The starting design is a helical minibinder that rests its first and fourth helices against a bacterial stress-response A/B barrel domain-containing protein.

Target sequence: MARVKHIALVQFKADTTPDQIDQVFSTLLDLSESIPGVEDFISGANNSPEGLAGGHTHAFVMTLTDAAARDAYLTHPEHQAFVQNYLPLIEKVTVVDFEL

Starting binder: NYYSLEQKKNAIASFTLTTILQFSPVTDEMKKIVKDMADNYDFDDEEKQKADFRELVEKIIAVMPEEAAKEFAQNEPILEAQFLRIAEILRAAN

Predicted complex (target, then binder):
């Protein structure tokens, strides 16, 4: 079964603090370690000079063992709680998934 | 992976909120609209699922900024397909 890259571009609201952003990605890292089928997780602030980010300020990339693991991650109760807790900090999100 | 009906309803609600978040920030009014849809969701009735999604779109675009509402509505067929796919994954869980 092919691995899946799950890529999210995040625009945080202008009043979201650096500590709040750190909390978001720390929680995502915790999810990546507790939810089965997540192989790795990386994140970072956008530093691209091209002006092509569409307002997105940050990104993360998660690797899932296969499409079924990706689907289980998206529906997992811990992921649901994360989404509902951190919605107030986020202006928008764009997601692209692809298989390796 | 066993999910209770309550967990499945929470999942469809959370998925719907992230769908909206692709187009605009989520307001408390939007959260209420999504929760009302999720609380009455029937994972075994695809025709109702389609009707629920269409009703959701109507209610959400009425409370979105105009530009976001146009983009959200333009994407309705793709978003419906994703919504029904997630509903089927949740129905089959366990």
């Amino acid at each position: 079964m092919a691995r899946v890259k799950h890529i999210a571009l995040v625009q945080f609201k202008a009043d979201t603090t650096p500590d709040q952003i750190d909390q978001v990605f720390s929680t995502l890292l915790d999810l990546s370690e507790s939810i089965p089928g997540v192989e790795d997780f990386i994140s970072g602030a956008n530093n691209s000079p091209e002006g092509l980010a569409g307002g997105h300020t940050h990104a993360f990339v998660m690797t899932l063992t296969d499409a079924a693991a990706r689907d289980a991650y998206l529906t997992h109760p811990e992921h649901q709680a994360f989404v509902q807790n951190y919605l107030p900090l986020i202006e928008k999100v764009t997601v692209v998934d692809f298989e390796l | 992976n066993y999910y209770s009906l309550e967990q499945k309803k929470n999942a469809i609600a959370s998925f719907t909120l992230t769908t909206i978040l692709q187009f605009s920030p989520v307001t408390d009014e939007m959260k209420k609209i999504v929760k009302d849809m999720a609380d009455n969701y029937d994972f075994d009735d695809e025709e109702k699922q389609k009707a629920d999604f269409r009703e959701l779109v109507e209610k959400i675009i009425a409370v979105m900024p105009e530009e976001a509402a146009k983009e959200f509505a333009q994407n309705e067929p793709i978003l419906e397909a994703q919504f029904l796919r997630i509903a089927e994954i949740l129905r089959a869980a366990n």

The binder's first helix runs along the target's helical residues Q80, V83, Q84 and L87 and reaches the strand at K92 and V93. Its fourth helix meets the target's D71 and T75. All structures and outcomes here are computed, not measured. Replacements always refer to the binder, and the starting design is the first lead.

Is predicted binding worse or better with N10P and S14H? In the first helix, N10 grazes the target's Q80 and Q84, while S14 sits against Q80 and V83 and hydrogen-bonds to Q84. Far worse. The mutant finds no reliable placement. Proline may disrupt the helix, and histidine may be too bulky.

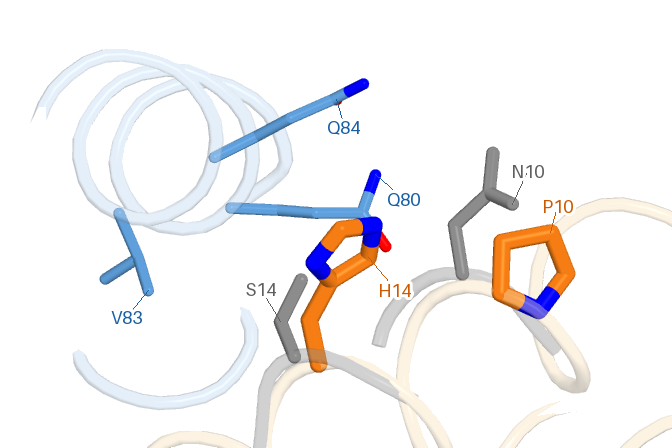
S14H and N10P near the target's Q80, V83 and Q84, with old side chains gray, new ones orange and target residues blue. The close-ups each come from a single predicted structure, whose polar contacts are dashed; only those that persist from model to model count as bonds in the text.

Would ordering N1Q, Y3L and T18V give a better predicted binder? In the opening loop, N1 brushes the target's A72 and Y3 lies on T75 and P77; first-helix T18 touches V83. Yes, and this becomes the current lead. Q1 hydrogen-bonds to the target's T75 and A72 backbone, L3 keeps P77, and binder Q7 now touches P77 too. V18 stays on the target's V83. Glutamine's reach and valine's nonpolar surface may both help.

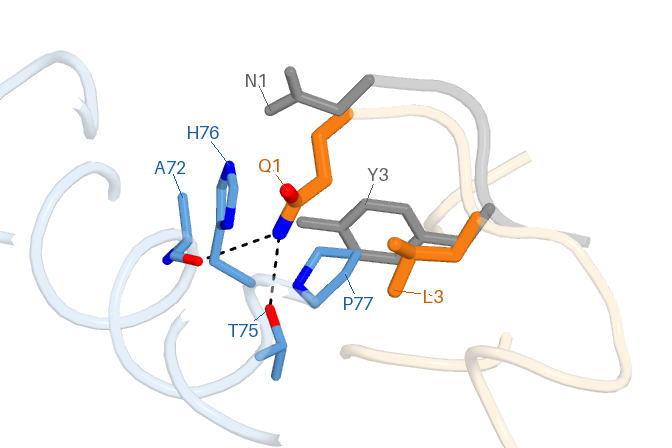
Y3L and N1Q near the target's A72, T75 and P77.

True or false: the mutant with L17Q and I89V is predicted to bind about as well as the current lead? First-helix L17 rests on the target's L87, and fourth-helix I89 on D71. False; it does better and takes the lead. Q17 keeps the target's L87 and adds a hydrogen bond to Q84, while V89 still meets D71. The new bond is a plausible cause, though neither replacement is tested alone.

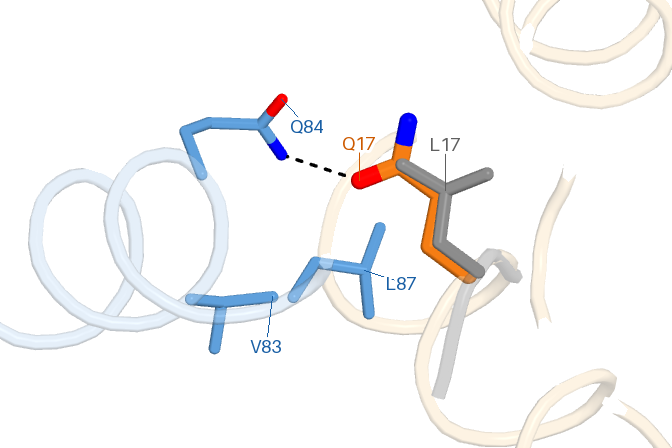
L17Q beside the target's V83, Q84 and L87.

Does predicted binding rise or fall with A11Q, Q17Y and L21D? A11 now skims the target's T75 and Q80, and Q17 spans Q84 and L87. L21, later in that helix, nestles among the target's L87, I90, K92 and V93, sharing a backbone hydrogen bond with V93. It falls sharply, and no convincing complex emerges. Aspartate would put a charge in a largely nonpolar patch, and the two larger side chains may crowd the interface.

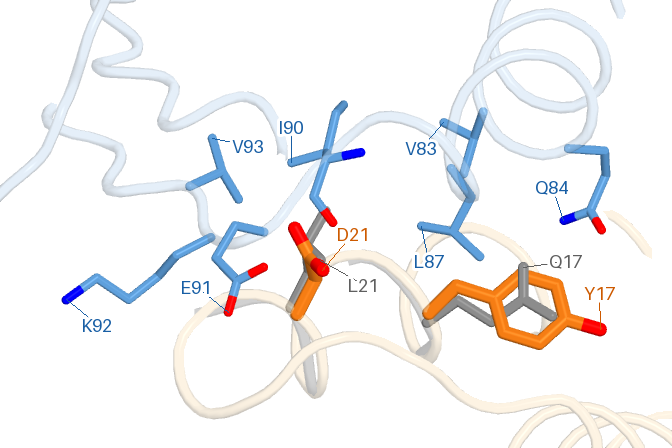
L21D and Q17Y, overlaid on the earlier pose, near the target's Q84, L87 and V93.

Would Q17E with L21F be a better order, going by the predictions? Q17 bonds to the target's Q84, and L21 to the V93 backbone. No, a far worse one. Both hydrogen bonds vanish, although F21 still touches the target's L87, I90, E91 and K92. Binder S14, P25 and V26 also lose contacts, suggesting that the ring pushes the helix out of place.

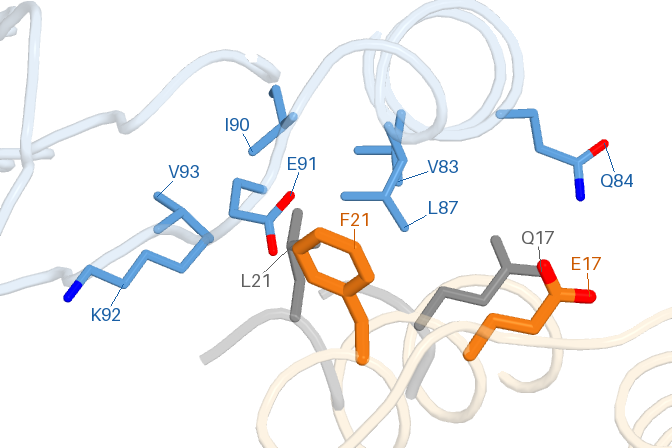
L21F and Q17E near the target's Q84, L87, I90 and V93.

True or false: F23Q, V26G and L90H leave predicted binding about the same? F23 has no lasting target contact, loop residue V26 touches the target's L87, and fourth-helix L90 covers T75. False; it is far worse, with no dependable binding position. Losing three hydrophobic side chains could undermine both the interface and the binder's fold.

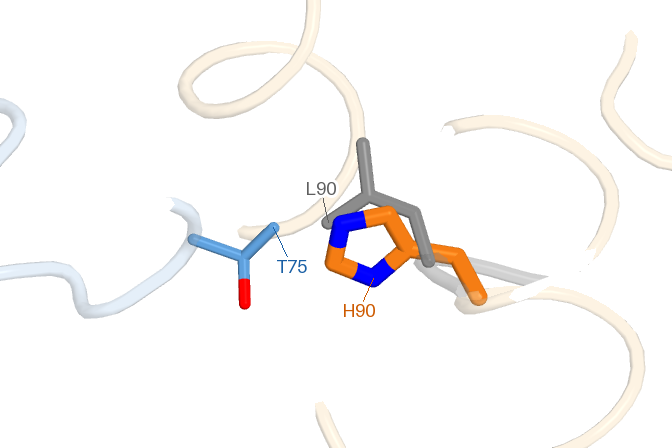
L90H, overlaid on the earlier pose, beside the target's T75.

Is modelled binding worse or better with V18M and R85Q? V18 touches the target's V83, and fourth-helix R85 forms a salt bridge with D71 while lying near the like-charged R70. Much worse. M18 keeps its contact, but Q85 no longer holds the target. The salt bridge may outweigh the repulsion, or methionine may fit poorly.

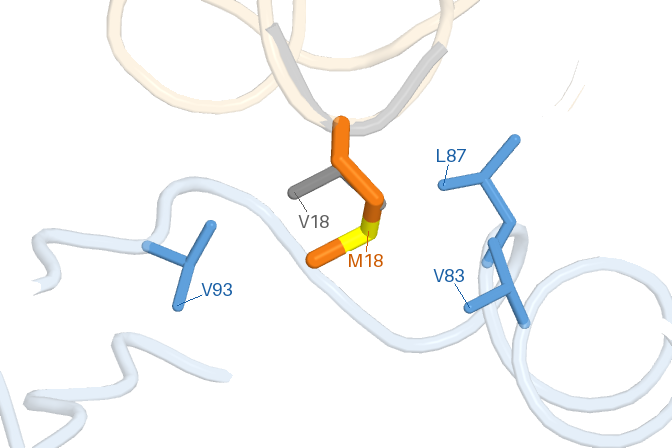
V18M near the target's V83, L87 and V93.

Would ordering A11L and V18I improve predicted binding? A11 lightly touches the target's T75 and Q80, and V18 sits on V83. No, it is far worse. L11 presses on both of its neighbours and I18 keeps its partner, but binder L3 loses the target's P77 and binder S14 loses V83. The added bulk probably props the surfaces apart.

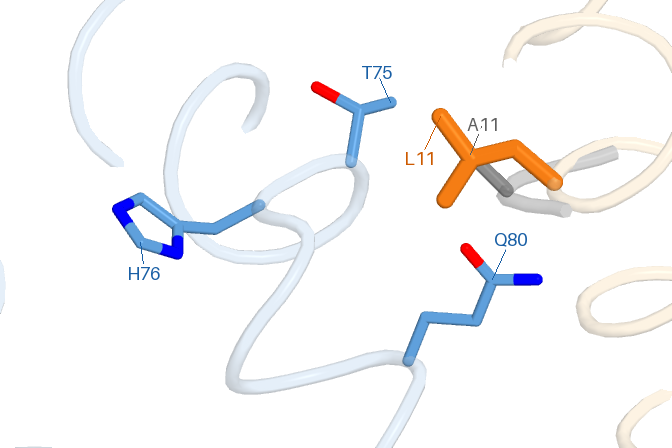
A11L near the target's T75, H76 and Q80.

True or false: S14T, L21M and F23M give about the same predicted binding as the current lead? S14 meets the target's Q80, V83 and Q84, L21 fills the patch between L87 and V93, and F23 makes no stable contact. False; the mutant is worse. T14 preserves serine's contacts and M23 stays off the target, but M21 loses the target's L87. Leucine's branched shape may suit that patch better.

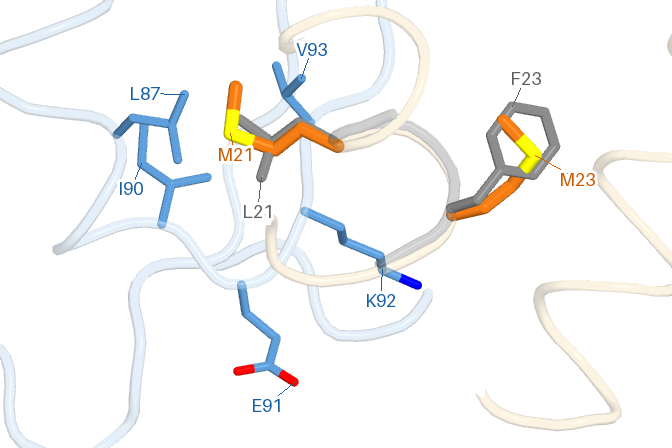
L21M and F23M near the target's L87, I90 and V93.

Is predicted binding worse or better with N10F and L21D? N10 now rests on the target's Q80, and L21 on the patch around I90. Far worse; the model cannot place the binder with confidence. Both L21D mutants behave this way, consistent with a cost for burying charge, though phenylalanine may contribute.

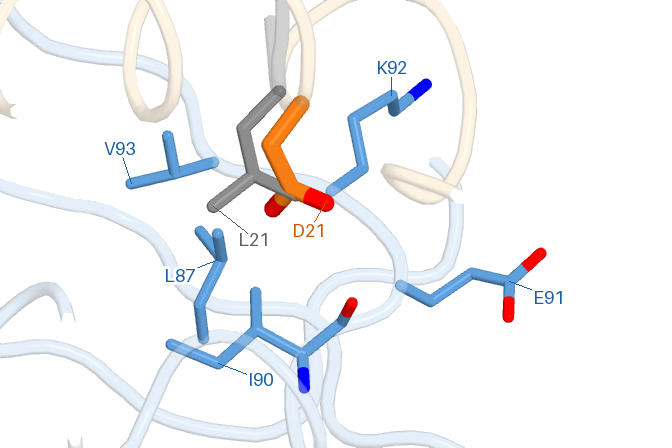
L21D, overlaid on the earlier pose, near the target's L87, I90 and V93.

Would F23Y with V89L be expected to make a better binder? F23 does not engage the target, while V89 touches its D71. No, a much worse one. Y23 also stays off the target and L89 still meets D71, so the contacts do not explain the drop.

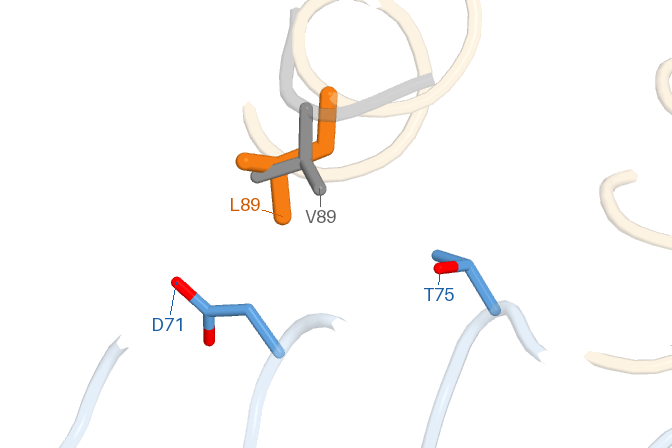
V89L beside the target's D71 and T75.

True or false: K31V and L90N make little difference to predicted binding? Second-helix K31 now only grazes the target's L87 and P88, and L90 lies on T75. False; the mutant is far worse. V31 loses touch, while N90 remains on the target's T75. A polar side chain may cover that threonine's methyl group less well than leucine does.

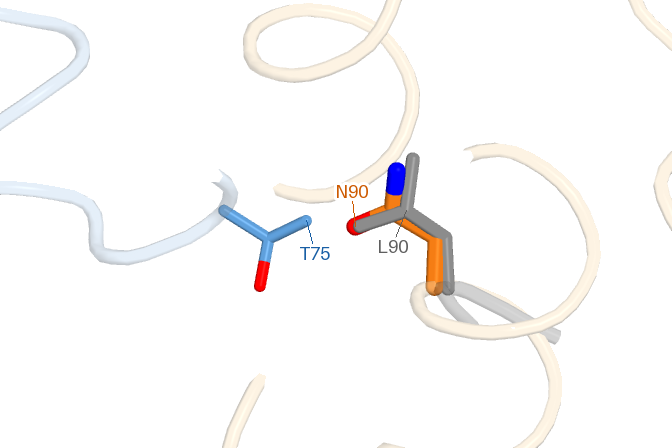
L90N beside the target's T75.

Do L3Y and Q22E weaken or strengthen predicted binding? L3 touches the target's P77, and first-helix Q22 touches V93. They weaken it. Both contacts survive, leaving the cause unclear, though the new negative charge may be unwelcome near the target's E91.

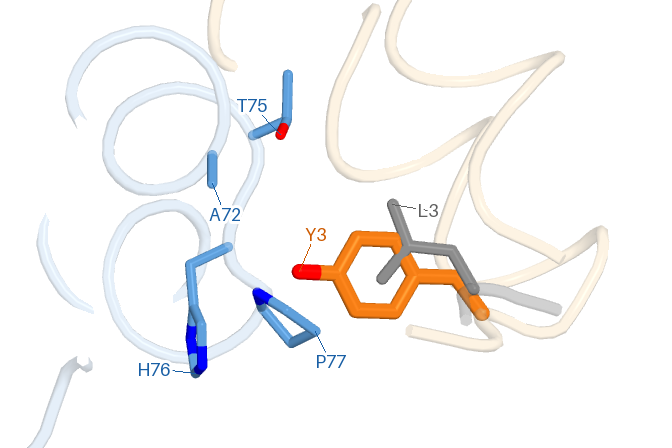
L3Y near the target's A72, T75 and P77.

Would ordering S14E and L21Y give a better predicted binder? S14 lies against the target's Q80, V83 and Q84, and L21 against L87, I90, K92 and V93. No, a far worse one, with no trustworthy placement. Both replacements add bulk and polar groups where the fit is probably tight.

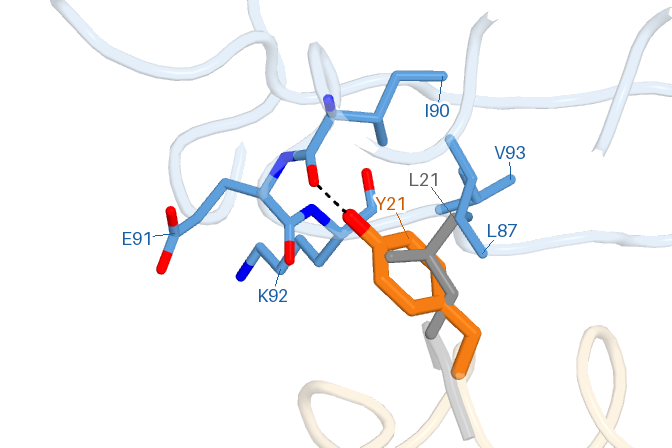
L21Y near the target's L87, I90 and V93.

True or false: with Y2H and S14G, predicted binding about matches the current lead? Loop residue Y2 has no regular target contact, while S14 hydrogen-bonds to the target's Q84 and touches Q80 and V83. False; the mutant is better and becomes the lead. H2 stays clear of the target, and G14 only skims serine's former partners. Every mutant with a larger residue here lost ground, so room may matter more than the hydrogen bond, although Y2H could share the credit.

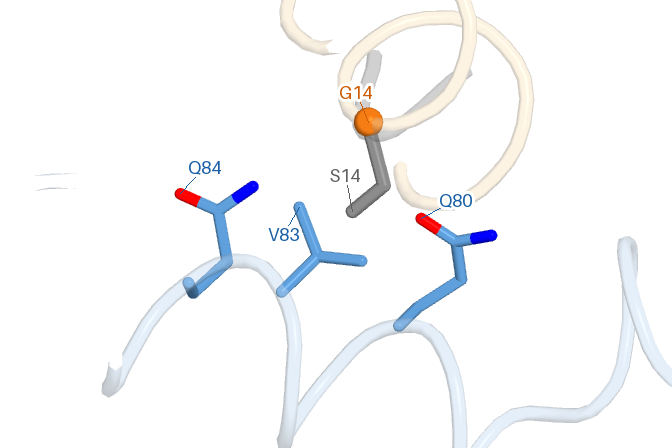
S14G facing the target's Q80, V83 and Q84.

Is predicted binding worse or better with Q1R and Q22N? Q1 hydrogen-bonds to the target's T75 and A72 backbone, and Q22 rests on V93. Worse. N22 gains hydrogen bonds to the target's T94 and V93 backbone, but R1 loses the bond to A72. The gains apparently fail to offset the lost bond and altered packing.

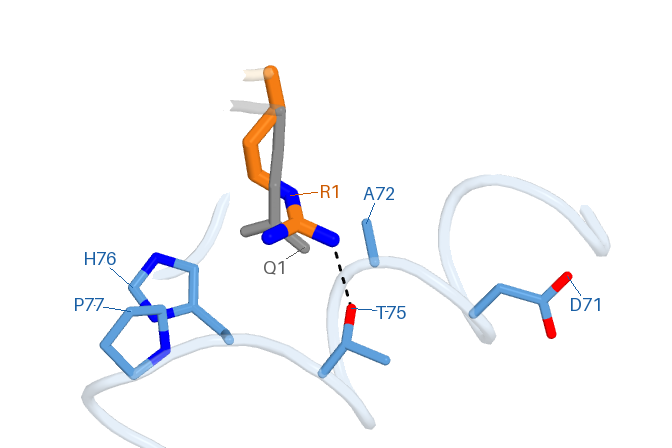
Q1R near the target's A72, T75 and P77.

The best design overall carries N1Q, Y2H, Y3L, S14G, L17Q, T18V and I89V. It has a confidently modelled interface and is predicted to bind far better than the start.

Final binder: QHLSLEQKKNAIAGFTQVTILQFSPVTDEMKKIVKDMADNYDFDDEEKQKADFRELVEKIIAVMPEEAAKEFAQNEPILEAQFLRIAEVLRAAN

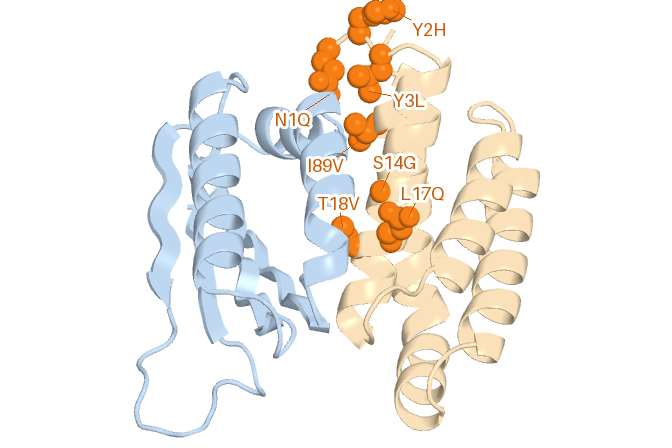
The final complex, with the target pale blue, the binder pale orange and side chains that differ from the start as orange spheres.

Because the replacements came in groups, each preference is an inference. The predictions favor leucine at binder position 21, against the target's L87, I90, K92 and V93, with its backbone hydrogen bond intact. Along the same helix they favor small residues at 11 and 14 facing the target's Q80, a neutral glutamine at 17 for Q84, and valine at 18 for V83. In the binder's loops, Q1 bonds to the target's A72 and T75, L3 covers P77, and V26 meets L87. The fourth helix does best with R85 and a compact V89 at the target's D71, and a hydrophobic L90 on T75. The predictions discourage extra bulk at binder positions 11, 14 and 18, charge or aromatic rings at 21, polar residues at 90, and proline within the first helix.